The target is large ribosomal subunit protein uL23 from Planctomycetota: MEKNPYDIIRRPIITEKGEADTAERNAYHFEVAPGSNKIDIRGAIEKIYAHKGVKVNKVRVMNKKSKGRRFRFRKGKTRSWKKAIVFLDPEYKLELF

The starting binder is a nanobody, numbered sequentially: DVQLVESGGGLVQPGGSLRLSCAASGRSISNYDMGWFRQAPGKEREFVVAISFLGRTKDAVSLEGRFTISRDNAKNTVYLQINSLRPEDTAVYYCASWFLFEVKGPGSSPVPQYWGQGTLVTVSS

All structures and binding outcomes here are computed, and none has been tested experimentally.

Problem: Binder R27 (CDR1) contacts target Y6 and D7, F53 (CDR2) packs against target P12 and L96, and S109 (CDR3) hydrogen-bonds to target K52. Does R27->Q/F53->Y/S109->K improve predicted binding?

Solution: No, predicted binding worsens, with no reliable pose. Removing the charge that paired with target D7 may contribute.

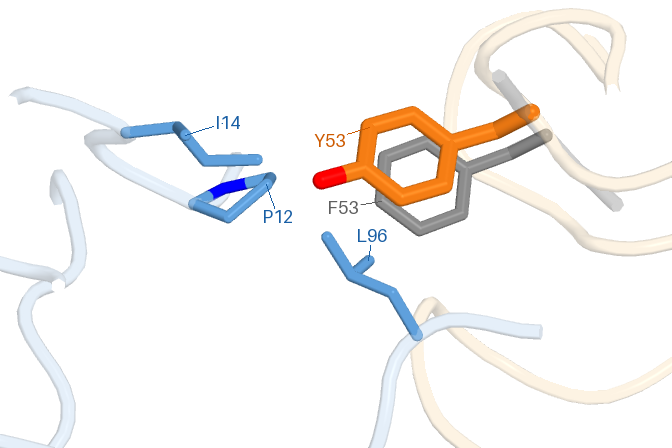
F53->Y near target P12, I14 and L96, with the old side chain gray, the new orange and the target blue. Each close-up shows one of several predicted models, with close polar atoms joined by dashes; the text follows the consensus of the predictions, so the two can differ.

Problem: Binder S52 (CDR2) packs against target F97 and hydrogen-bonds to its backbone, while Q113 (CDR3) contacts target I48 and H51. What does S52->N/Q113->H do to predicted affinity?

Solution: It stays about level. Both polar replacements keep the same contacts, which probably explains the tie.

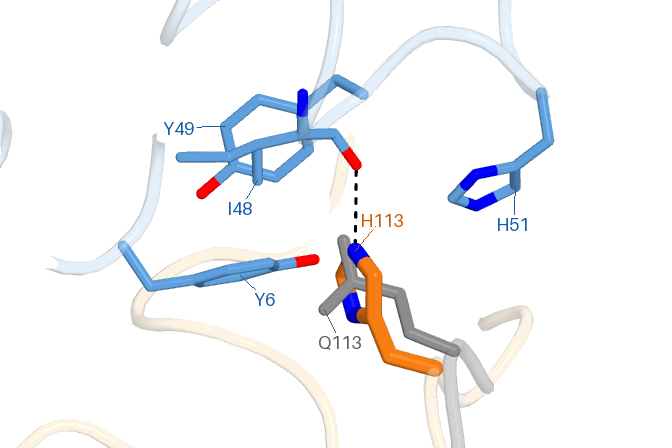
Q113->H near target Y6, I48, Y49 and H51.

Problem: Binder Y32 (CDR1) grazes target Y6, and S52 holds target F97. Is Y32->F/S52->N a predicted gain, loss or wash?

Solution: A large predicted gain, and this becomes the running best. F32 packs against target Y6, N52 keeps serine's contacts, and binder Q113 gains a hydrogen bond to target Y6. Dropping the hydroxyl may let the rings sit closer, though Y32->F is never tested alone.

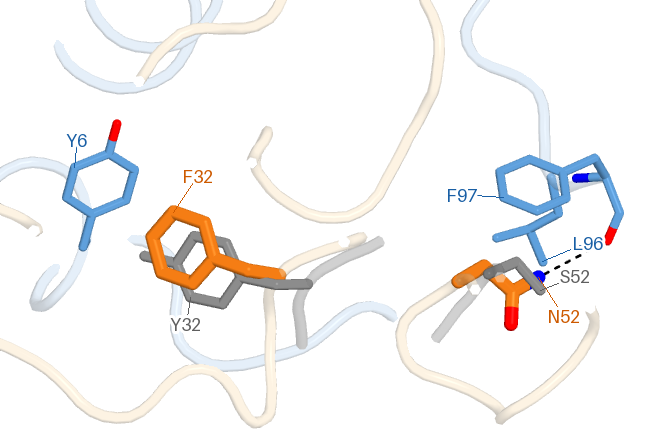
Y32->F/S52->N near target Y6, L96 and F97.

Problem: Binder R27 forms a salt bridge with target D7. In CDR3, L100 touches target P12, and V103 sits against target Y49, K52 and V54. Is R27->N/L100->D/V103->W a stronger binder in the model?

Solution: No, it is predicted to be far weaker, and no dependable pose emerges. The lost salt bridge, a charge beside nonpolar surface or tryptophan's bulk could each be responsible.

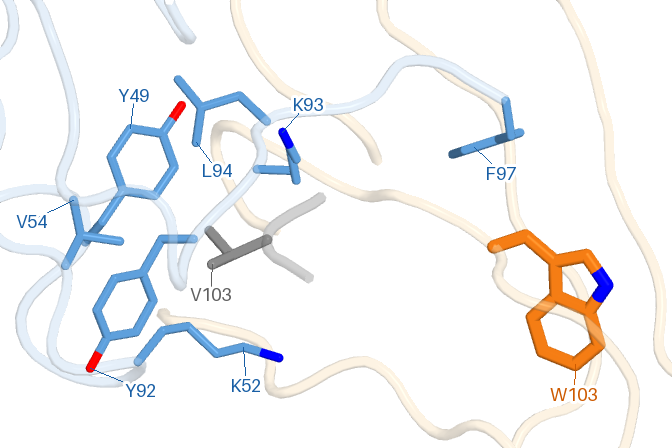
V103->W, overlaid on the earlier pose, near target Y49, K52, V54 and L94.

Problem: Binder L100 touches target P12, while E102 (CDR3) pairs backbones with target E95 and touches target F97. Does predicted binding fall after L100->I/E102->D?

Solution: Yes, it falls. D102 gains a salt bridge with target K52 but leaves target F97, and the backbone bond to target Y49 passes from binder F99 to I100. The new charge pair apparently cannot offset the rearrangement.

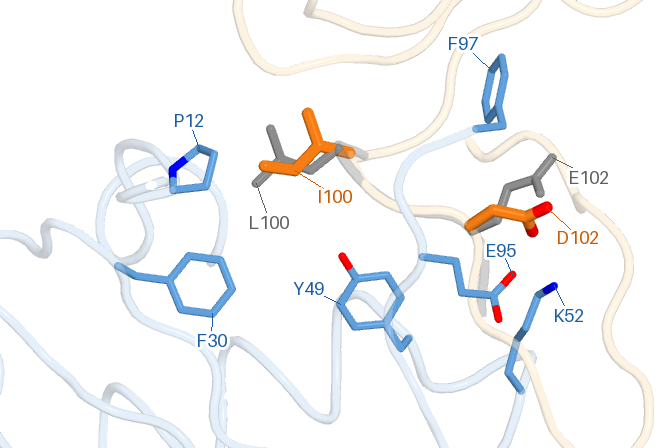
L100->I/E102->D near target P12, Y49, K52 and E95.

Problem: Binder V103 contacts target Y49, K52 and V54, and Y114 (CDR3) packs against and hydrogen-bonds to target Y6. Is V103->A/Y114->W predicted to bind worse than the running best?

Solution: Yes, much worse in the model. A103 no longer reaches target V54, and W114 keeps the packing but loses the hydrogen bond. Both losses plausibly matter.

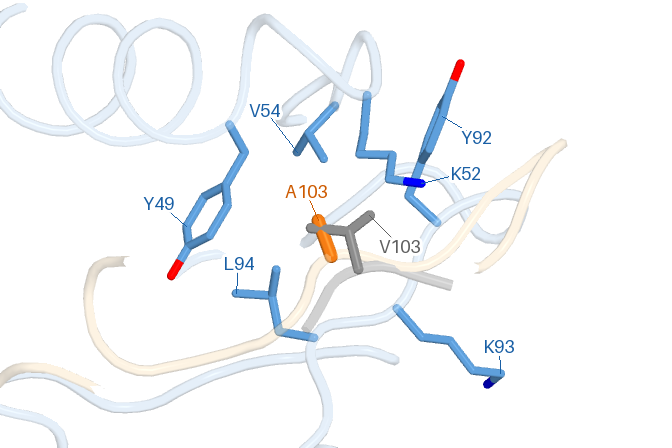
V103->A near target Y49, K52 and V54.

Problem: Binder E102 contacts target E95 and F97, and V103 lies against target Y49, K52 and V54. Does E102->F/V103->L improve predicted binding?

Solution: No, predicted binding declines. F102 keeps the backbone bond but leaves target F97. L103 trades target K52 for Y92 and L94, and binder V111 loses its bond to target H51. The larger side chains may displace the loop.

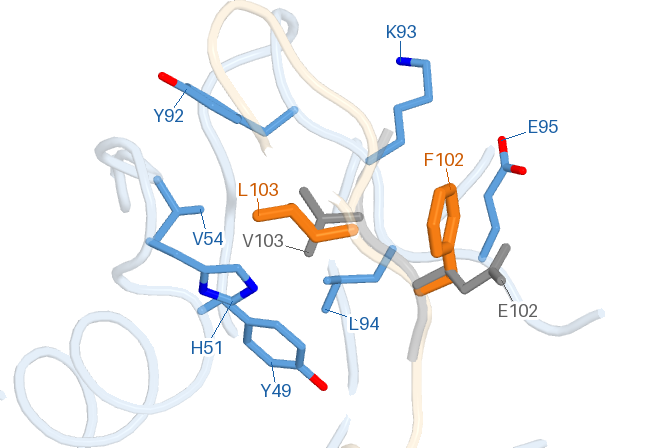
E102->F/V103->L near target Y49, V54, Y92, L94 and E95.

Problem: Binder A50 (CDR2) touches target F97. In CDR3, K104 pairs backbones with target K93 and lies against target E95, while P110 grazes target K52. What does A50->V/K104->G/P110->F do to predicted affinity?

Solution: Predicted affinity drops. V50 and F110 both touch target F97, but G104 retains only the backbone bond. Losing the positive side chain beside target E95, or loosening the loop, may be the cost.

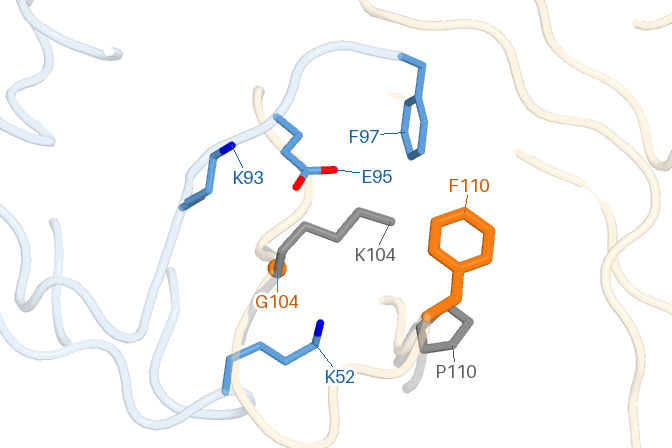
K104->G/P110->F near target K52, K93, E95 and F97.

Problem: Binder L100 rests on target P12, and E102 contacts target E95 and F97. Is L100->G/E102->T a predicted gain, loss or wash?

Solution: A predicted loss. G100 leaves target P12 and T102 leaves target F97. Binder V103 and P106 also shed contacts, suggesting that CDR3 shifts.

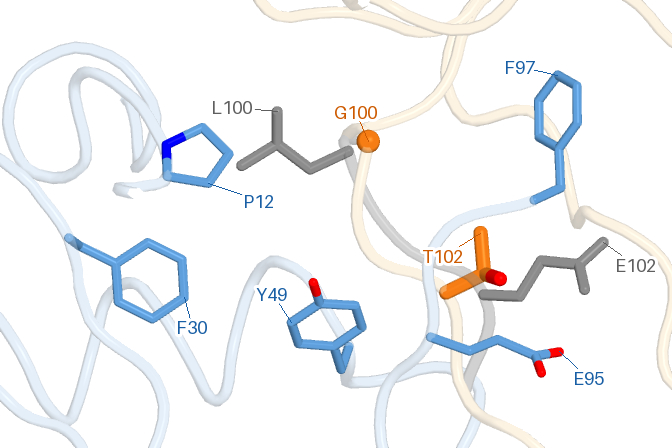
L100->G/E102->T near target P12, E95 and F97.

Problem: Binder K104 contacts target K93 and E95, P106 (CDR3) packs against target E91 and Y92, and Q113 hydrogen-bonds to target Y6 and I48. Is K104->R/P106->L/Q113->F a stronger binder in the model?

Solution: No, it is predicted to be far weaker. Neither R104 nor L106 holds a stable contact, and F113 packs against target Y6 and I48 without hydrogen bonds. Proline's rigidity may have kept this stretch in place.

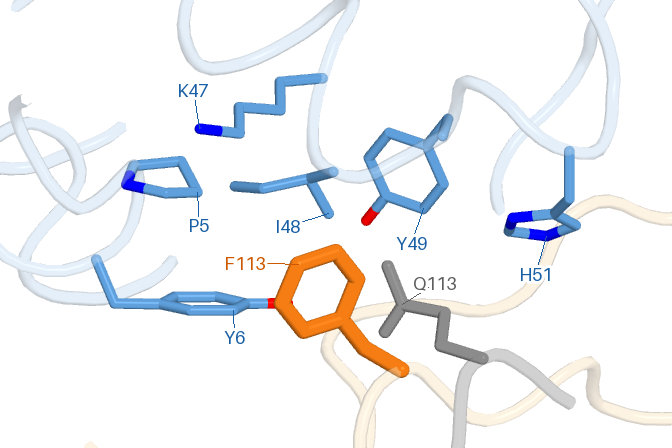
Q113->F near target Y6, I48 and H51.

Problem: In binder CDR3, W98 packs against target F97, L100 touches target P12, and S108 grazes target K52. Does predicted binding fall after W98->R/L100->S/S108->D?

Solution: No, it stays about level. R98 only brushes target F97, but S100 still touches target P12, and D108 makes a backbone hydrogen bond with target K52. Gains and losses may cancel.

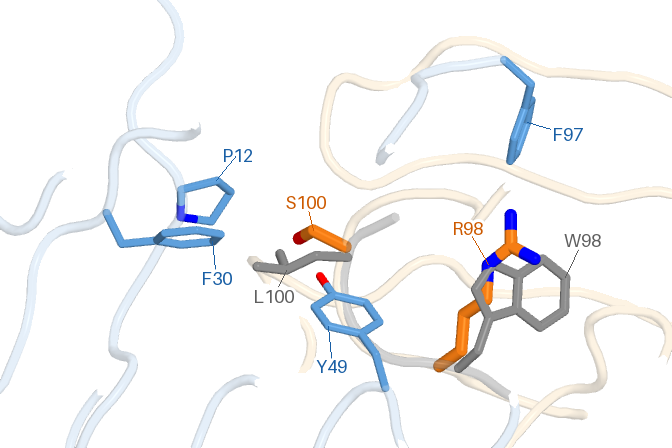
W98->R/L100->S near target P12, Y49 and F97.

Problem: Binder N52 hydrogen-bonds to the backbone of target F97, and E102 contacts target E95 and F97. Is N52->S/E102->F predicted to bind worse than the running best?

Solution: Yes, far worse in the model. F102 packs against both target residues, but S52 lacks the hydrogen bond. Serine made that bond in the starting design, so asparagine's value may depend on its surroundings.

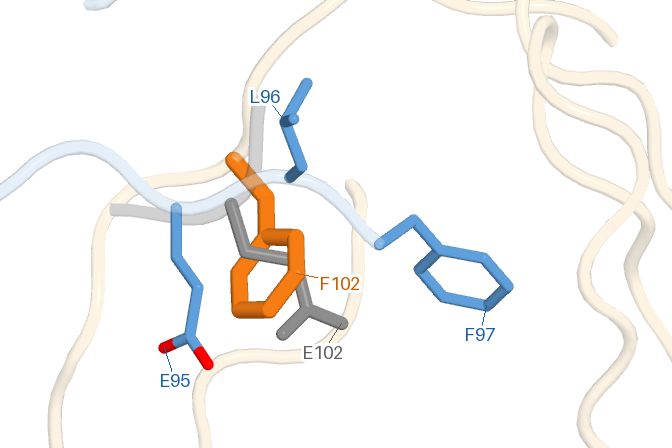
E102->F near target E95, L96 and F97.

Problem: Binder N52 and E102 both touch target F97, and V111 (CDR3) makes a backbone hydrogen bond with target H51. Does N52->S/E102->F/V111->P improve predicted binding?

Solution: No, predicted binding is far worse, with no trustworthy pose. Proline lacks a backbone NH and could disturb the loop, but the other two mutations already fare badly without it.

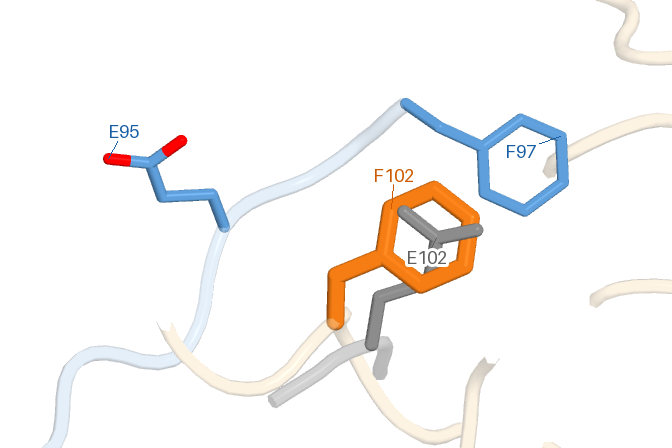
E102->F near target E95 and F97.

Problem: Binder F99 (CDR3) packs against target Y6, I9 and I48, L100 against target P12, and V103 against target Y49, K52 and V54. What does F99->W/L100->G/V103->L do to predicted affinity?

Solution: Predicted affinity falls sharply. W99 and L103 touch more of the target, but G100 touches little, and binder E102, P106 and S109 lose contacts. The added bulk may unseat the rest of CDR3.

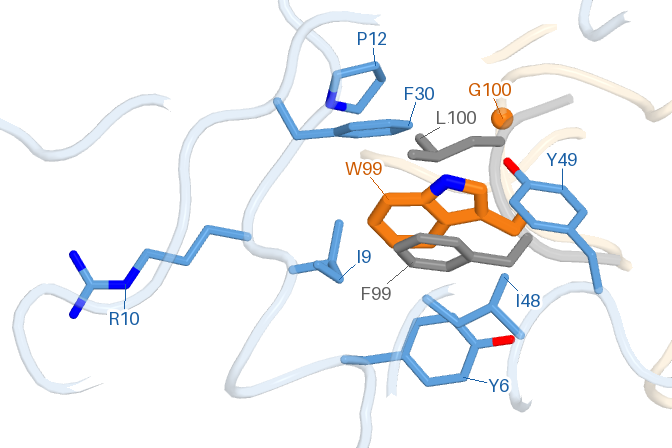
F99->W/L100->G near target Y6, I9, P12, I48 and Y49.

Problem: Binder I51 (CDR2) grazes target F97, F99 sits against target Y6, I9 and I48, and S109 bonds to target K52. Is I51->T/F99->L/S109->N a predicted gain, loss or wash?

Solution: A large predicted loss, without a reliable pose. Leucine may fit this hydrophobic patch less well than phenylalanine, but no contacts are available to show it.

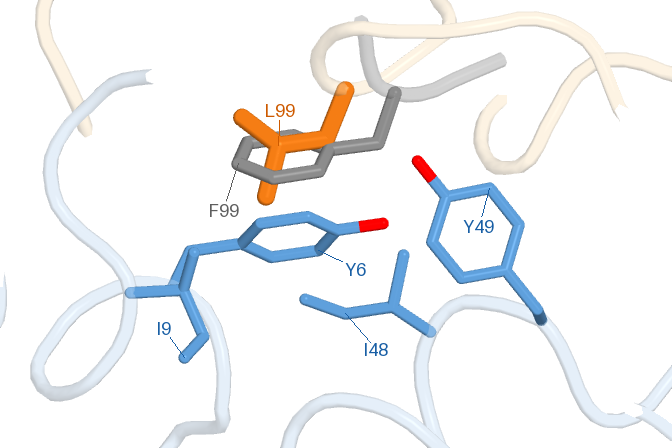
F99->L near target Y6, I9, I48 and Y49.

Problem: Binder D33 (CDR1) grazes target F97, K104 contacts target K93 and E95, and Q113 contacts target Y6, I48 and H51. Is D33->N/K104->R/Q113->H a stronger binder in the model?

Solution: Yes, it is predicted to be stronger and becomes the running best. N33 packs against target F97, R104 forms a salt bridge with target E95, and H113 keeps only target H51. Arginine's reach probably helps here, where binder P106 is intact, though no mutation is isolated.

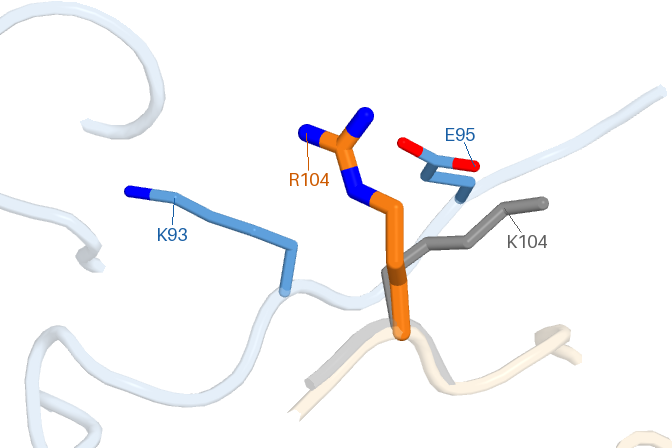
K104->R near target K93 and E95.

Problem: Binder R104 pairs its charge with target E95, and S109 makes a backbone bond with target K52. Does predicted binding fall after R104->K/S109->T?

Solution: Yes, it falls. K104 loses the salt bridge, and both T109 and binder V111 lose their bonds to target K52. Either mutation could be responsible.

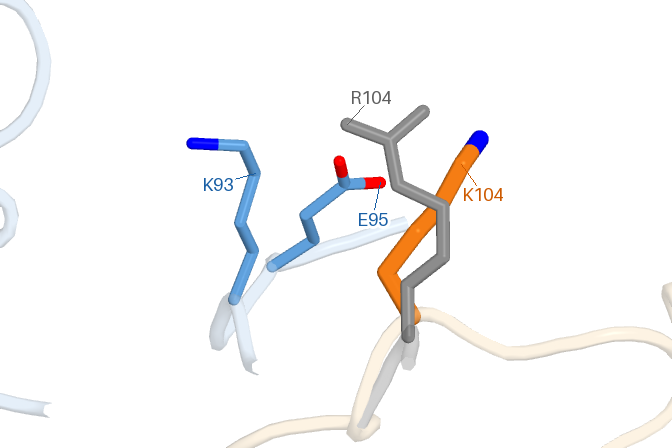
R104->K near target K93 and E95.

Problem: Binder R104 contacts target K93 and E95, and S108 rests against target K52. Is R104->L/S108->A predicted to bind worse than the running best?

Solution: Yes, worse in the model. L104 keeps the backbone bond and touches target E95 but cannot pair with its charge, while A108 only brushes target K52. This again suggests that the salt bridge matters.

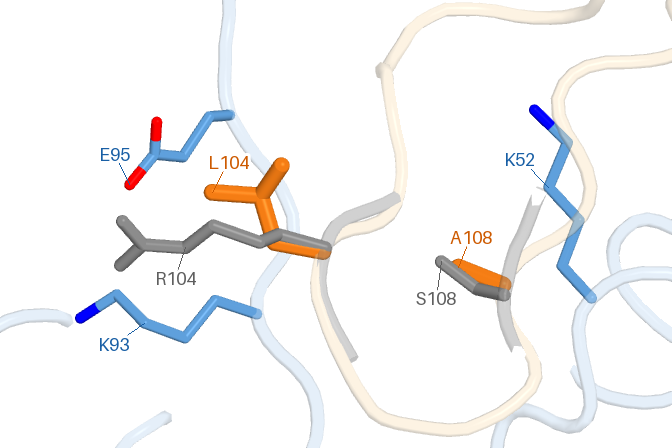
R104->L/S108->A near target K52, K93 and E95.

The overall best carries Y32->F/D33->N/S52->N/K104->R/Q113->H. It is predicted to bind far better than the start, with moderate confidence in its interface: DVQLVESGGGLVQPGGSLRLSCAASGRSISNFNMGWFRQAPGKEREFVVAINFLGRTKDAVSLEGRFTISRDNAKNTVYLQINSLRPEDTAVYYCASWFLFEVRGPGSSPVPHYWGQGTLVTVSS

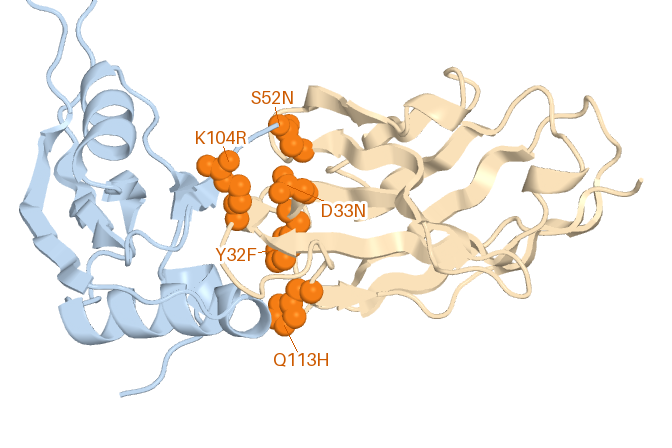
The final complex, with the target pale blue, the binder pale orange and the changed side chains as orange spheres.

The predictions favor a CDR3 that pairs backbones with target K93 and E95 and lays nonpolar side chains alongside: binder F99 against target Y6, I9 and I48, F101 against target P12, F30 and L96, and a compact V103 against target Y49, K52 and V54. They also favor arginine at binder 27 and 104, facing target D7 and E95, aromatic rings at binder 32 and 114 against target Y6, and neutral polar residues at binder 33 and 52 around target F97.

Candidates that resize binder F99 or V103, or replace R27, E102, P106 or S109, all fare worse in the model, though always alongside other mutations. The predictions favor leaving these in place and avoiding bulk that adds local contacts while disturbing the rest of the loop.